The target was a bacterial ACB domain-containing protein.

Target sequence: MSDLKKKFEAASASVLKAKKDPGNDMKLKLYAHYKQATEGDVKGDKPGFTDFVNRAKYEAWGKLKGMGPDDAMTAYVKLADRVTRED

Starting minibinder: SDAEDDPSGSPWQRFVNRNFATIRRMRRDYRRKVRYGSGLSPEELEDLLRAIQAAHRELKRLAKQPLDNIQ

The two are predicted to dock like this:
Amino acid sequence: MSDLKKKFEAASASVLKAKKDPGNDMKLKLYAHYKQATEGDVKGDKPGFTDFVNRAKYEAWGKLKGMGPDDAMTAYVKLADRVTRED
Amino acid sequence: SDAEDDPSGSPWQRFVNRNFATIRRMRRDYRRKVRYGSGLSPEELEDLLRAIQAAHRELKRLAKQPLDNIQ
Repeated sequence: MSDLKKKFEAASASVLKAKKDPGNDMKLKLYAHYKQATEGDVKGDKPGFTDFVNRAKYEAWGKLKGMGPDDAMTAYVKLADRVTRED
Repeated sequence: SDAEDDPSGSPWQRFVNRNFATIRRMRRDYRRKVRYGSGLSPEELEDLLRAIQAAHRELKRLAKQPLDNIQ
């Protein structure tokens, strides 16, 4: 397992333990970069209209289409550092 | 465009406001279907109303609370 992947996994664990609410915009950024890093480009059908959370997730993930896994992991680690450092 | 302009600036808040506007449009369209006819069965109209009401409740909830399970 690469050093970057180890950092990424540690960052994900730290985000789960964070006590302060980073806000919904940051939560969607974290989600999107995590999905891009682990699953690649957005796939599957857009969620139905009434499924707002999954629609917002789908849109956020789709904005990262084309980003490679190492770039997505790197961005995720930086976002996670901000969230877990909070203030 | 006339609907989703919102002073908040947050992408999430813009998403929420856009979808409130869509729900208002869906309600208006639903009322027209009921009043003027649409070719939909009574069951299909009931399902449509139920979906609009469910969407409104969910969006109101999300607008007032942080997302819980975003990861």

All structures here were computed, and every binding effect is a prediction rather than a measurement.

The first candidate was R18H, in the binder's first helix, where R18 formed a salt bridge with target E59. On the matter of R18H, predicted binding was essentially unaffected, so the starting design remained the parent sequence. H18 found no lasting partner, and binder A55 lost its packing against target F49 and F52. The salt bridge probably contributed little, as is common for charge pairs exposed to water.

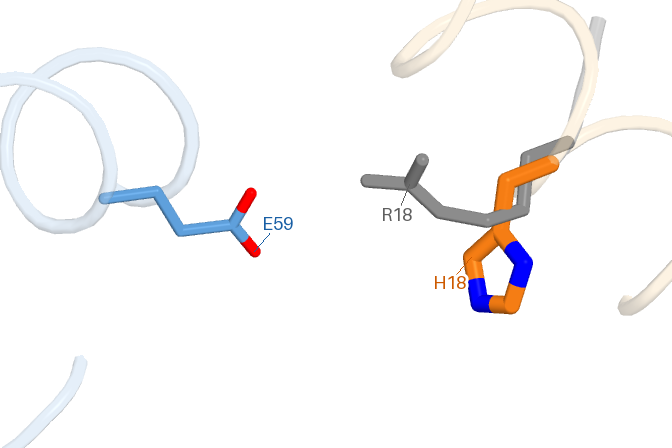
Binder mutation R18H near target E59, with the old side chain in gray, the new one in orange and the target residue in blue. Only one of the repeated predictions is pictured each time, with dashes for its possible hydrogen bonds; the text follows the consensus of the predictions, so the two can differ.

Next came I70S, in the binder's C-terminal loop, where I70 lay against target K27 and Y31. Honestly, the I70S mutant looked like a wash in the predictions and was not kept. S70 only grazed target K57, and binder A55 slipped off target F52. Since a small polar residue did about as well, the isoleucine's packing was apparently worth little.

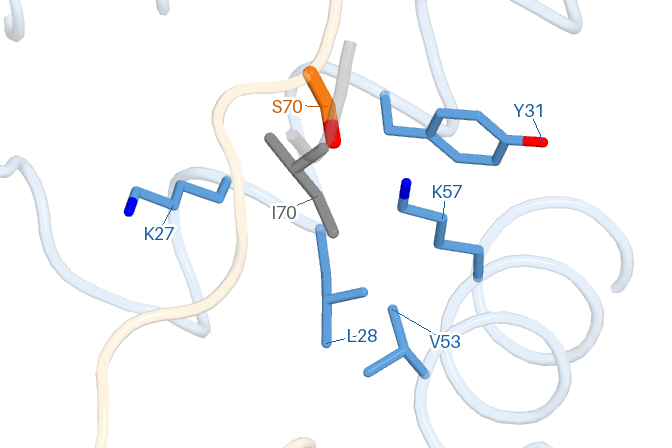
Binder mutation I70S with target K27, L28, Y31, V53 and K57.

L67V shortened a binder loop residue that packed against target N24, L28 and V53 while its backbone hydrogen-bonded to N24 and K27. With L67V applied, modelled binding was maintained, and the parent sequence stayed. V67 kept the hydrogen bonds but packed only against N24. Binder Q71 gained a backbone hydrogen bond with target Y31, while binder W12 and A55 lost target L28 and F49, respectively. The backbone at position 67 may have mattered more than the side chain's reach.

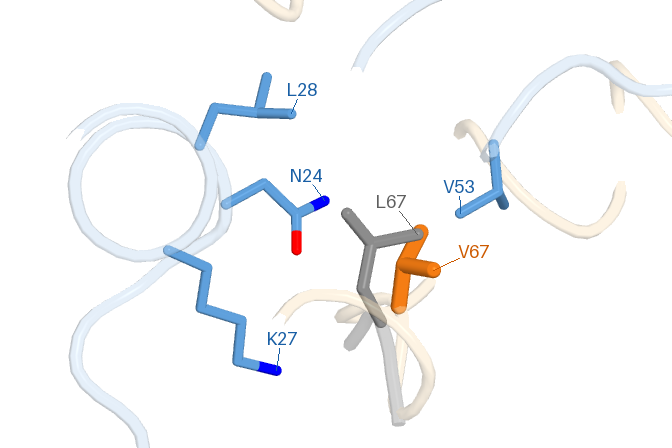
Binder mutation L67V with target N24, K27, L28 and V53.

P11E+I70P changed a first-helix proline resting on target D25, along with the loop isoleucine beside target K27 and Y31. Basically, the pair pushed predicted binding nowhere and was dropped. E11 made a backbone hydrogen bond to target D25 and a salt bridge with target K63. P70 packed against target V15, K27 and L30 and formed a backbone-to-backbone hydrogen bond with Y31, while binder Q71 hydrogen-bonded to target S12. The contacts did not explain why all this brought no gain.

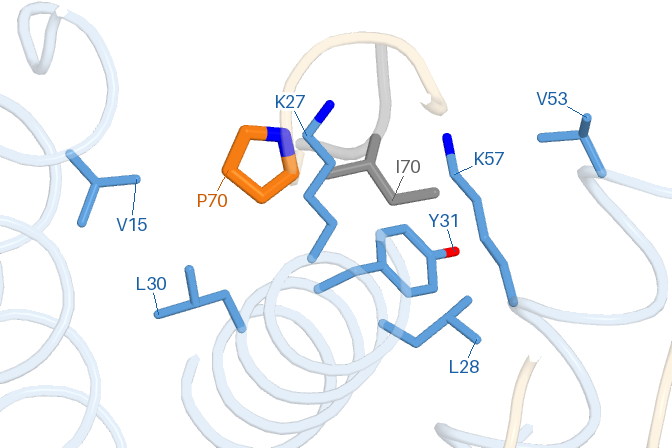
Binder mutation I70P with target V15, K27, L28, L30, Y31, V53 and K57.

L59K replaced a leucine in the binder's second helix that sat against target F52. Predicted binding strength for the L59K variant was far lower than for the parent sequence, and it was discarded. The binder could not be placed reliably on the target, so there were no new contacts to interpret. A charged lysine probably suited this hydrophobic spot poorly, since burying it would cost its interactions with water.

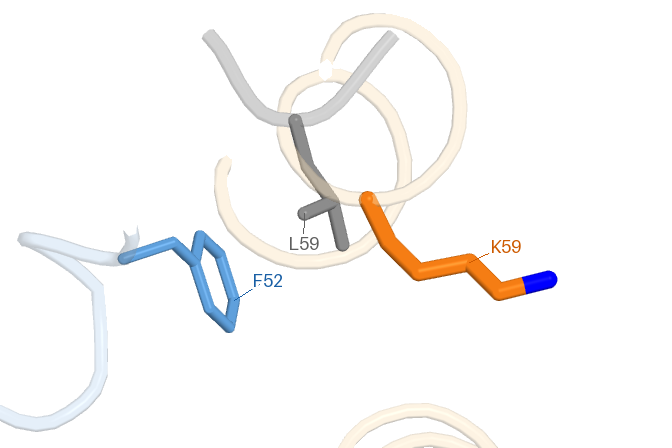
Binder mutation L59K with target F52.

P66R altered a binder loop proline that only brushed target D21, N24 and K27. As for P66R, computed binding was about unchanged, and the proline stayed. R66 packed against target D21 and formed a salt bridge with it. Binder Q65 gained a backbone hydrogen bond to target N24, and binder A55 lost target F52. As at position 18, a charge pair seemed to count for little.

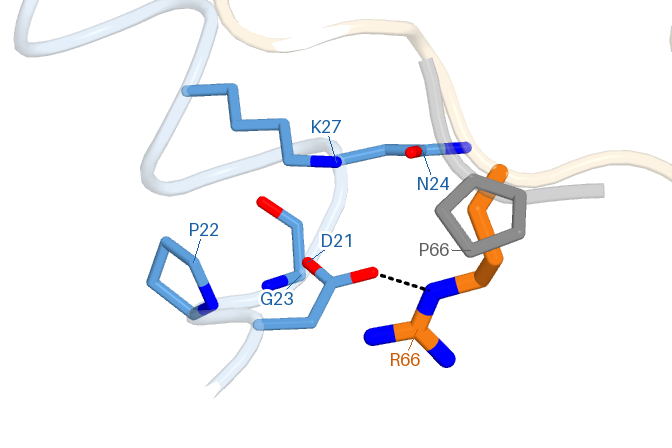
Binder mutation P66R with target D21, P22, G23, N24 and K27.

I70F put an aromatic ring where the binder's isoleucine touched target K27 and Y31. Honestly, the I70F mutant looked like an improvement in predicted binding, and it became the parent sequence. F70 kept those partners and also reached target L28, V53 and K57. The broad ring plausibly covered more of this patch, where even the lysines offer hydrocarbon stems to pack against.

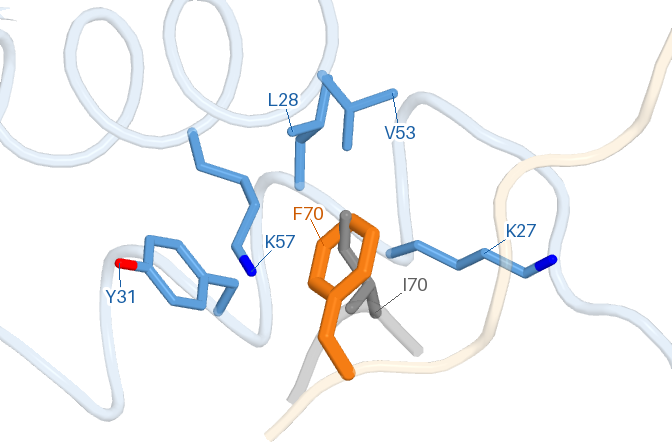
Binder mutation I70F with target K27, L28, Y31, V53 and K57.

R57A+K64A removed two positive side chains from the binder's second helix, neither in sustained contact with the target. With R57A+K64A applied, binding was predicted to be enhanced, and both mutations joined I70F in the parent sequence. Neither alanine engaged the target, so the contacts did not explain the gain. Alanine's preference for helices or the reduced positive charge might have helped, but neither mutation was tested alone.

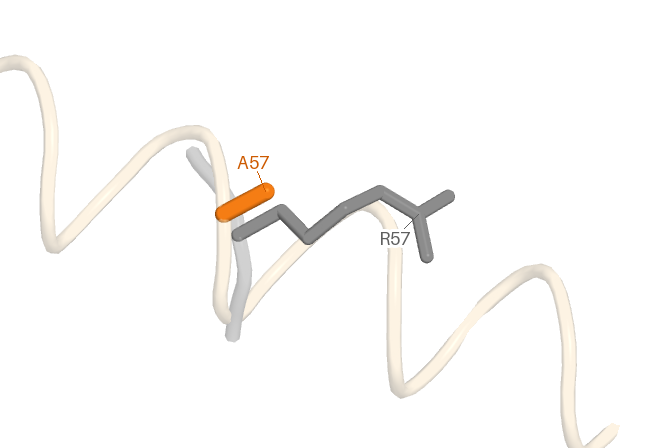
Binder mutation R57A, with no target residue close enough to be drawn.

Q71L changed the binder's C-terminal residue, which leaned on target Y34. Basically, Q71L moved modelled binding nowhere and was left out. L71 made only glancing contact with target V15, L16 and L30, while binder N19 gained a hydrogen bond to target R55. The chain end may have been too mobile to bury a leucine usefully.

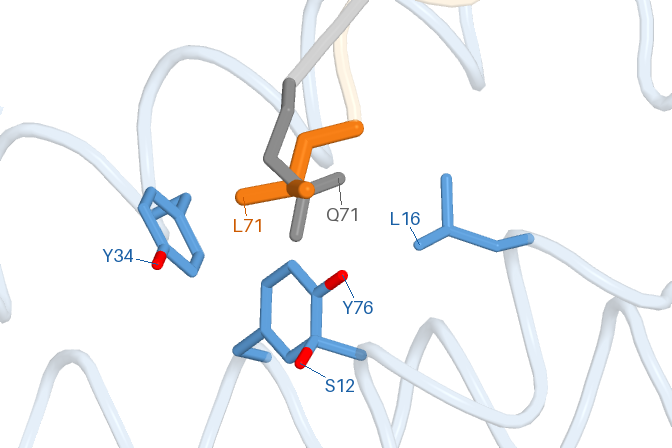
Binder mutation Q71L with target S12, L16, Y34 and Y76.

W12F+N19S changed the binder's first helix. W12 packed against target N24, L28 and A56, with a backbone hydrogen bond to D25, and binder N19 touched target F52. Predicted binding strength for this variant seemed level with the parent sequence, which was retained. F12 kept everything except target A56, and S19 touched target F49 as well as F52. Binder L67 picked up target L28, while binder L62 lost target V53. A smaller aromatic appeared adequate at position 12, though the mutations could have offset each other.

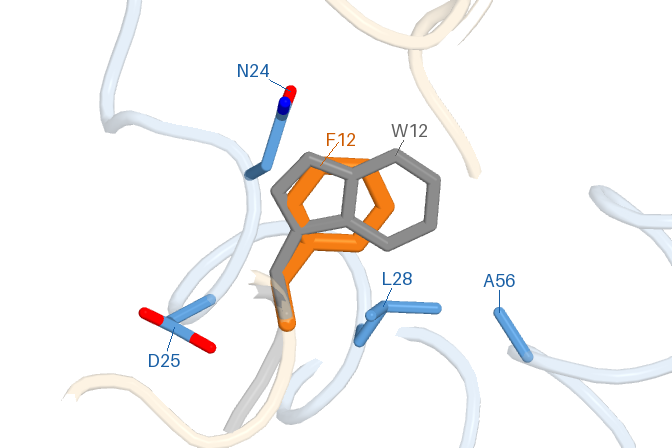
Binder mutation W12F with target N24, D25, L28 and A56.

L67P revisited the binder loop leucine, which in this parent sequence packed against target N24 and V53 and made backbone hydrogen bonds to N24 and K27. On the matter of L67P, predicted binding suffered badly, and the candidate was rejected. P67 kept the packing but lost the hydrogen bonds. Elsewhere, binder S10 lost its bond to target D25, binder G9 gained a backbone bond to target K29, and binder P11 met target L28 and K29. Proline lacks an amide hydrogen and restricts the backbone, so it probably disrupted the anchoring that valine had preserved.

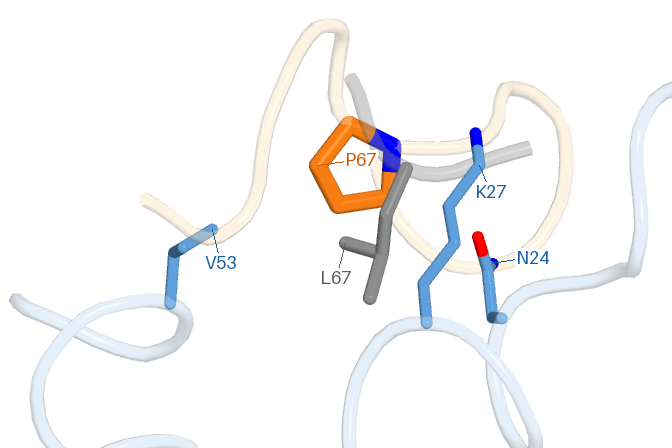
Binder mutation L67P with target N24, K27 and V53.

F15I replaced a ring on the binder's first helix that nestled among target F52, R55, A56 and E59. Honestly, the F15I mutant looked like a big step backward in computed binding, so F15 stayed. I15 reached only target A56. Being hydrophobic was apparently not enough, as the shorter, branched side chain could not span the same stretch of target helix.

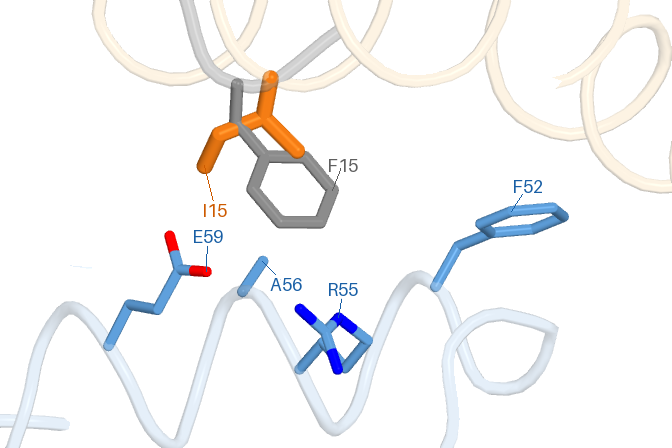
Binder mutation F15I with target F52, R55, A56 and E59.

P11D+A55Y changed the binder proline on target D25 and a second-helix alanine that lightly touched target F49, T50 and F52. With P11D+A55Y applied, expected binding was sharply reduced, and neither mutation was kept. D11 made a backbone hydrogen bond to target D25 and a salt bridge with K63, and Y55 packed against target F49 and T50. Binder N19 bonded to target R55, but binder I23 lost target F49. Crowding by tyrosine was a plausible cause, since E11 had made the same contacts as D11 in a tolerated pair, but the aspartate could not be ruled out.

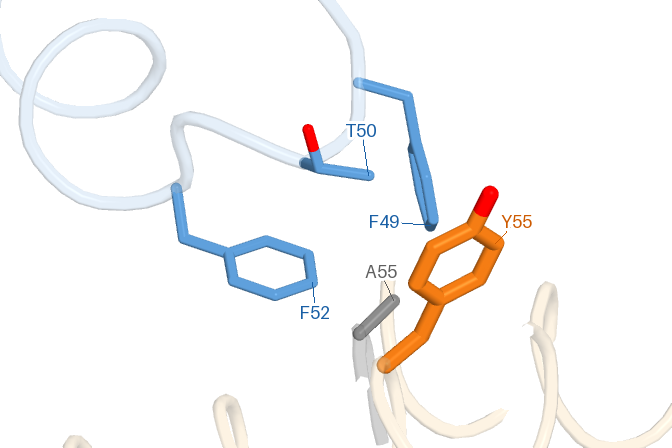
Binder mutation A55Y with target F49, T50 and F52.

L62V trimmed a leucine in the binder's second helix that contacted target F52 and V53. Basically, L62V pushed predicted binding upward, and it entered the parent sequence. V62 touched only target V53, but binder L67 gained packing against target L28, and binder Q71 against target L16. The smaller side chain may have let the neighboring loop settle more snugly.

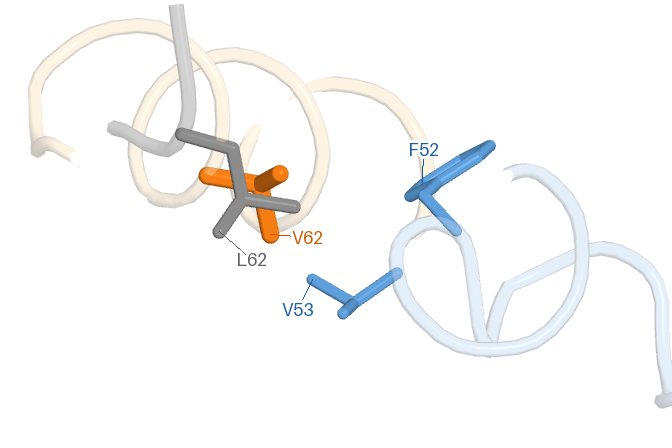
Binder mutation L62V with target F52 and V53.

E58W+V62A changed two residues of the binder's second helix, which rested on target F52 and V53, respectively. Modelled binding strength for this variant came out far lower than for the parent sequence, and it was set aside. W58 still packed against target F52, A62 merely skimmed target F52 and V53, and binder N19 gained a hydrogen bond to target R55. Alanine may have been too small, tryptophan too bulky, or both.

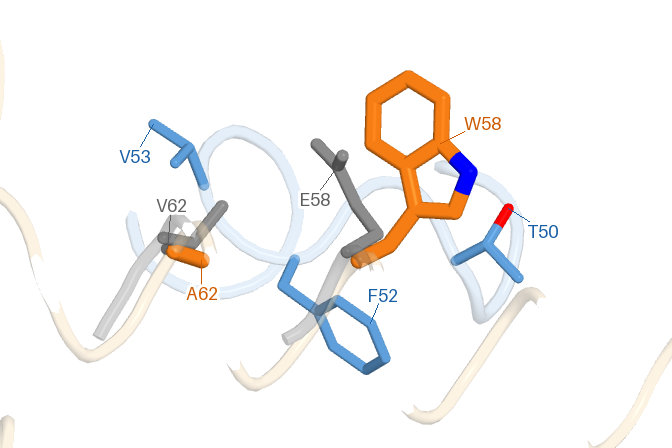
Binder mutations E58W+V62A with target T50, F52 and V53.

F70V removed the binder loop's ring, which lay across target K27, Y31, V53 and K57. As for F70V, predicted binding was roughly unaffected, and F70 stayed. V70 held on to target K27 and Y31, while binder Q71 gained a hydrogen bond to target Y34 and a backbone one to target Y76. Those bonds may have made up for the lost packing, which would reconcile this result with the earlier gain from I70F.

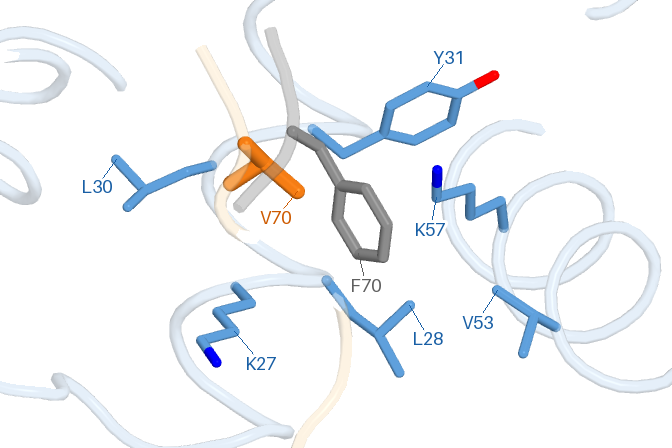
Binder mutation F70V with target K27, L28, L30, Y31, V53 and K57.

L67D placed a negative charge where the binder's leucine packed against target N24, L28 and V53 and hydrogen-bonded through its backbone to N24 and K27. Honestly, the L67D mutant looked like a major step backward in the predictions and was not adopted. D67 retained only a faint contact with target K27. Binder F70 traded target Y31 for N24, binder Q71 lost target L16, and binder N19 bonded to target R55. A carboxylate probably could not settle on this largely nonpolar patch, so the backbone anchoring went too.

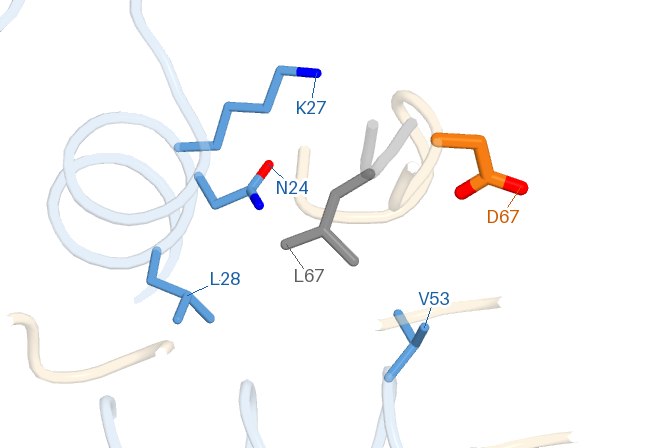
Binder mutation L67D with target N24, K27, L28 and V53.

The best design overall was R57A+L62V+K64A+I70F. It had a confidently modelled interface and was predicted to bind far better than the starting minibinder.

Its sequence: SDAEDDPSGSPWQRFVNRNFATIRRMRRDYRRKVRYGSGLSPEELEDLLRAIQAAHAELKRVAAQPLDNFQ

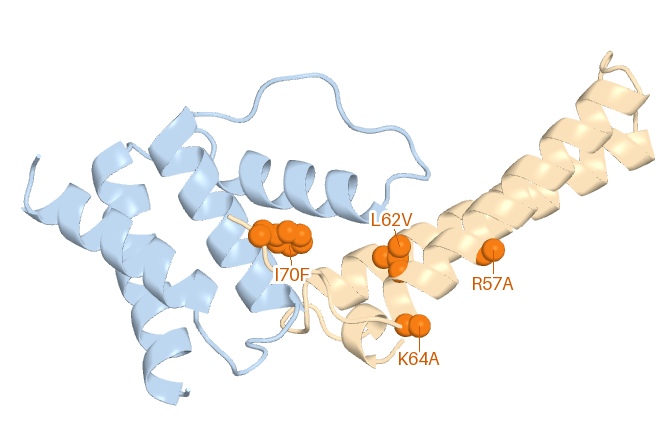
The whole final complex, with the target in pale blue, the binder in pale orange and the side chains that differ from the start as orange spheres.

For this target, the predictions favored closely fitted nonpolar packing around target F49, F52, V53 and A56. On the binder, that meant an aromatic ring at position 15 and leucine at 59, with T22, I23 and M26 covering target F49. Valine beat leucine at binder position 62, and a small residue looked safest at 55. Binder position 12 lay against target N24 and L28 as either tryptophan or phenylalanine. Alanines at binder positions 57 and 64 were favored as a pair, despite making no lasting contact.

In the binder's C-terminal loop, the predictions favored leucine or valine at 67, with a backbone able to hydrogen-bond to target N24 and K27. Position 70, beside target K27 and Y31, was more forgiving: phenylalanine beat isoleucine, but valine roughly matched it in a later parent sequence. Candidates that gained or lost salt bridges to target D21, E59 or K63 showed no predicted benefit.

The binder changes the predictions argued against were lysine at 59, aspartate or proline at 67, and isoleucine in place of the ring at 15. P11D+A55Y and E58W+V62A were also strongly disfavored, though only tested as pairs, which suggested caution about adding bulk near target F49 and F52 or shrinking binder position 62 below valine.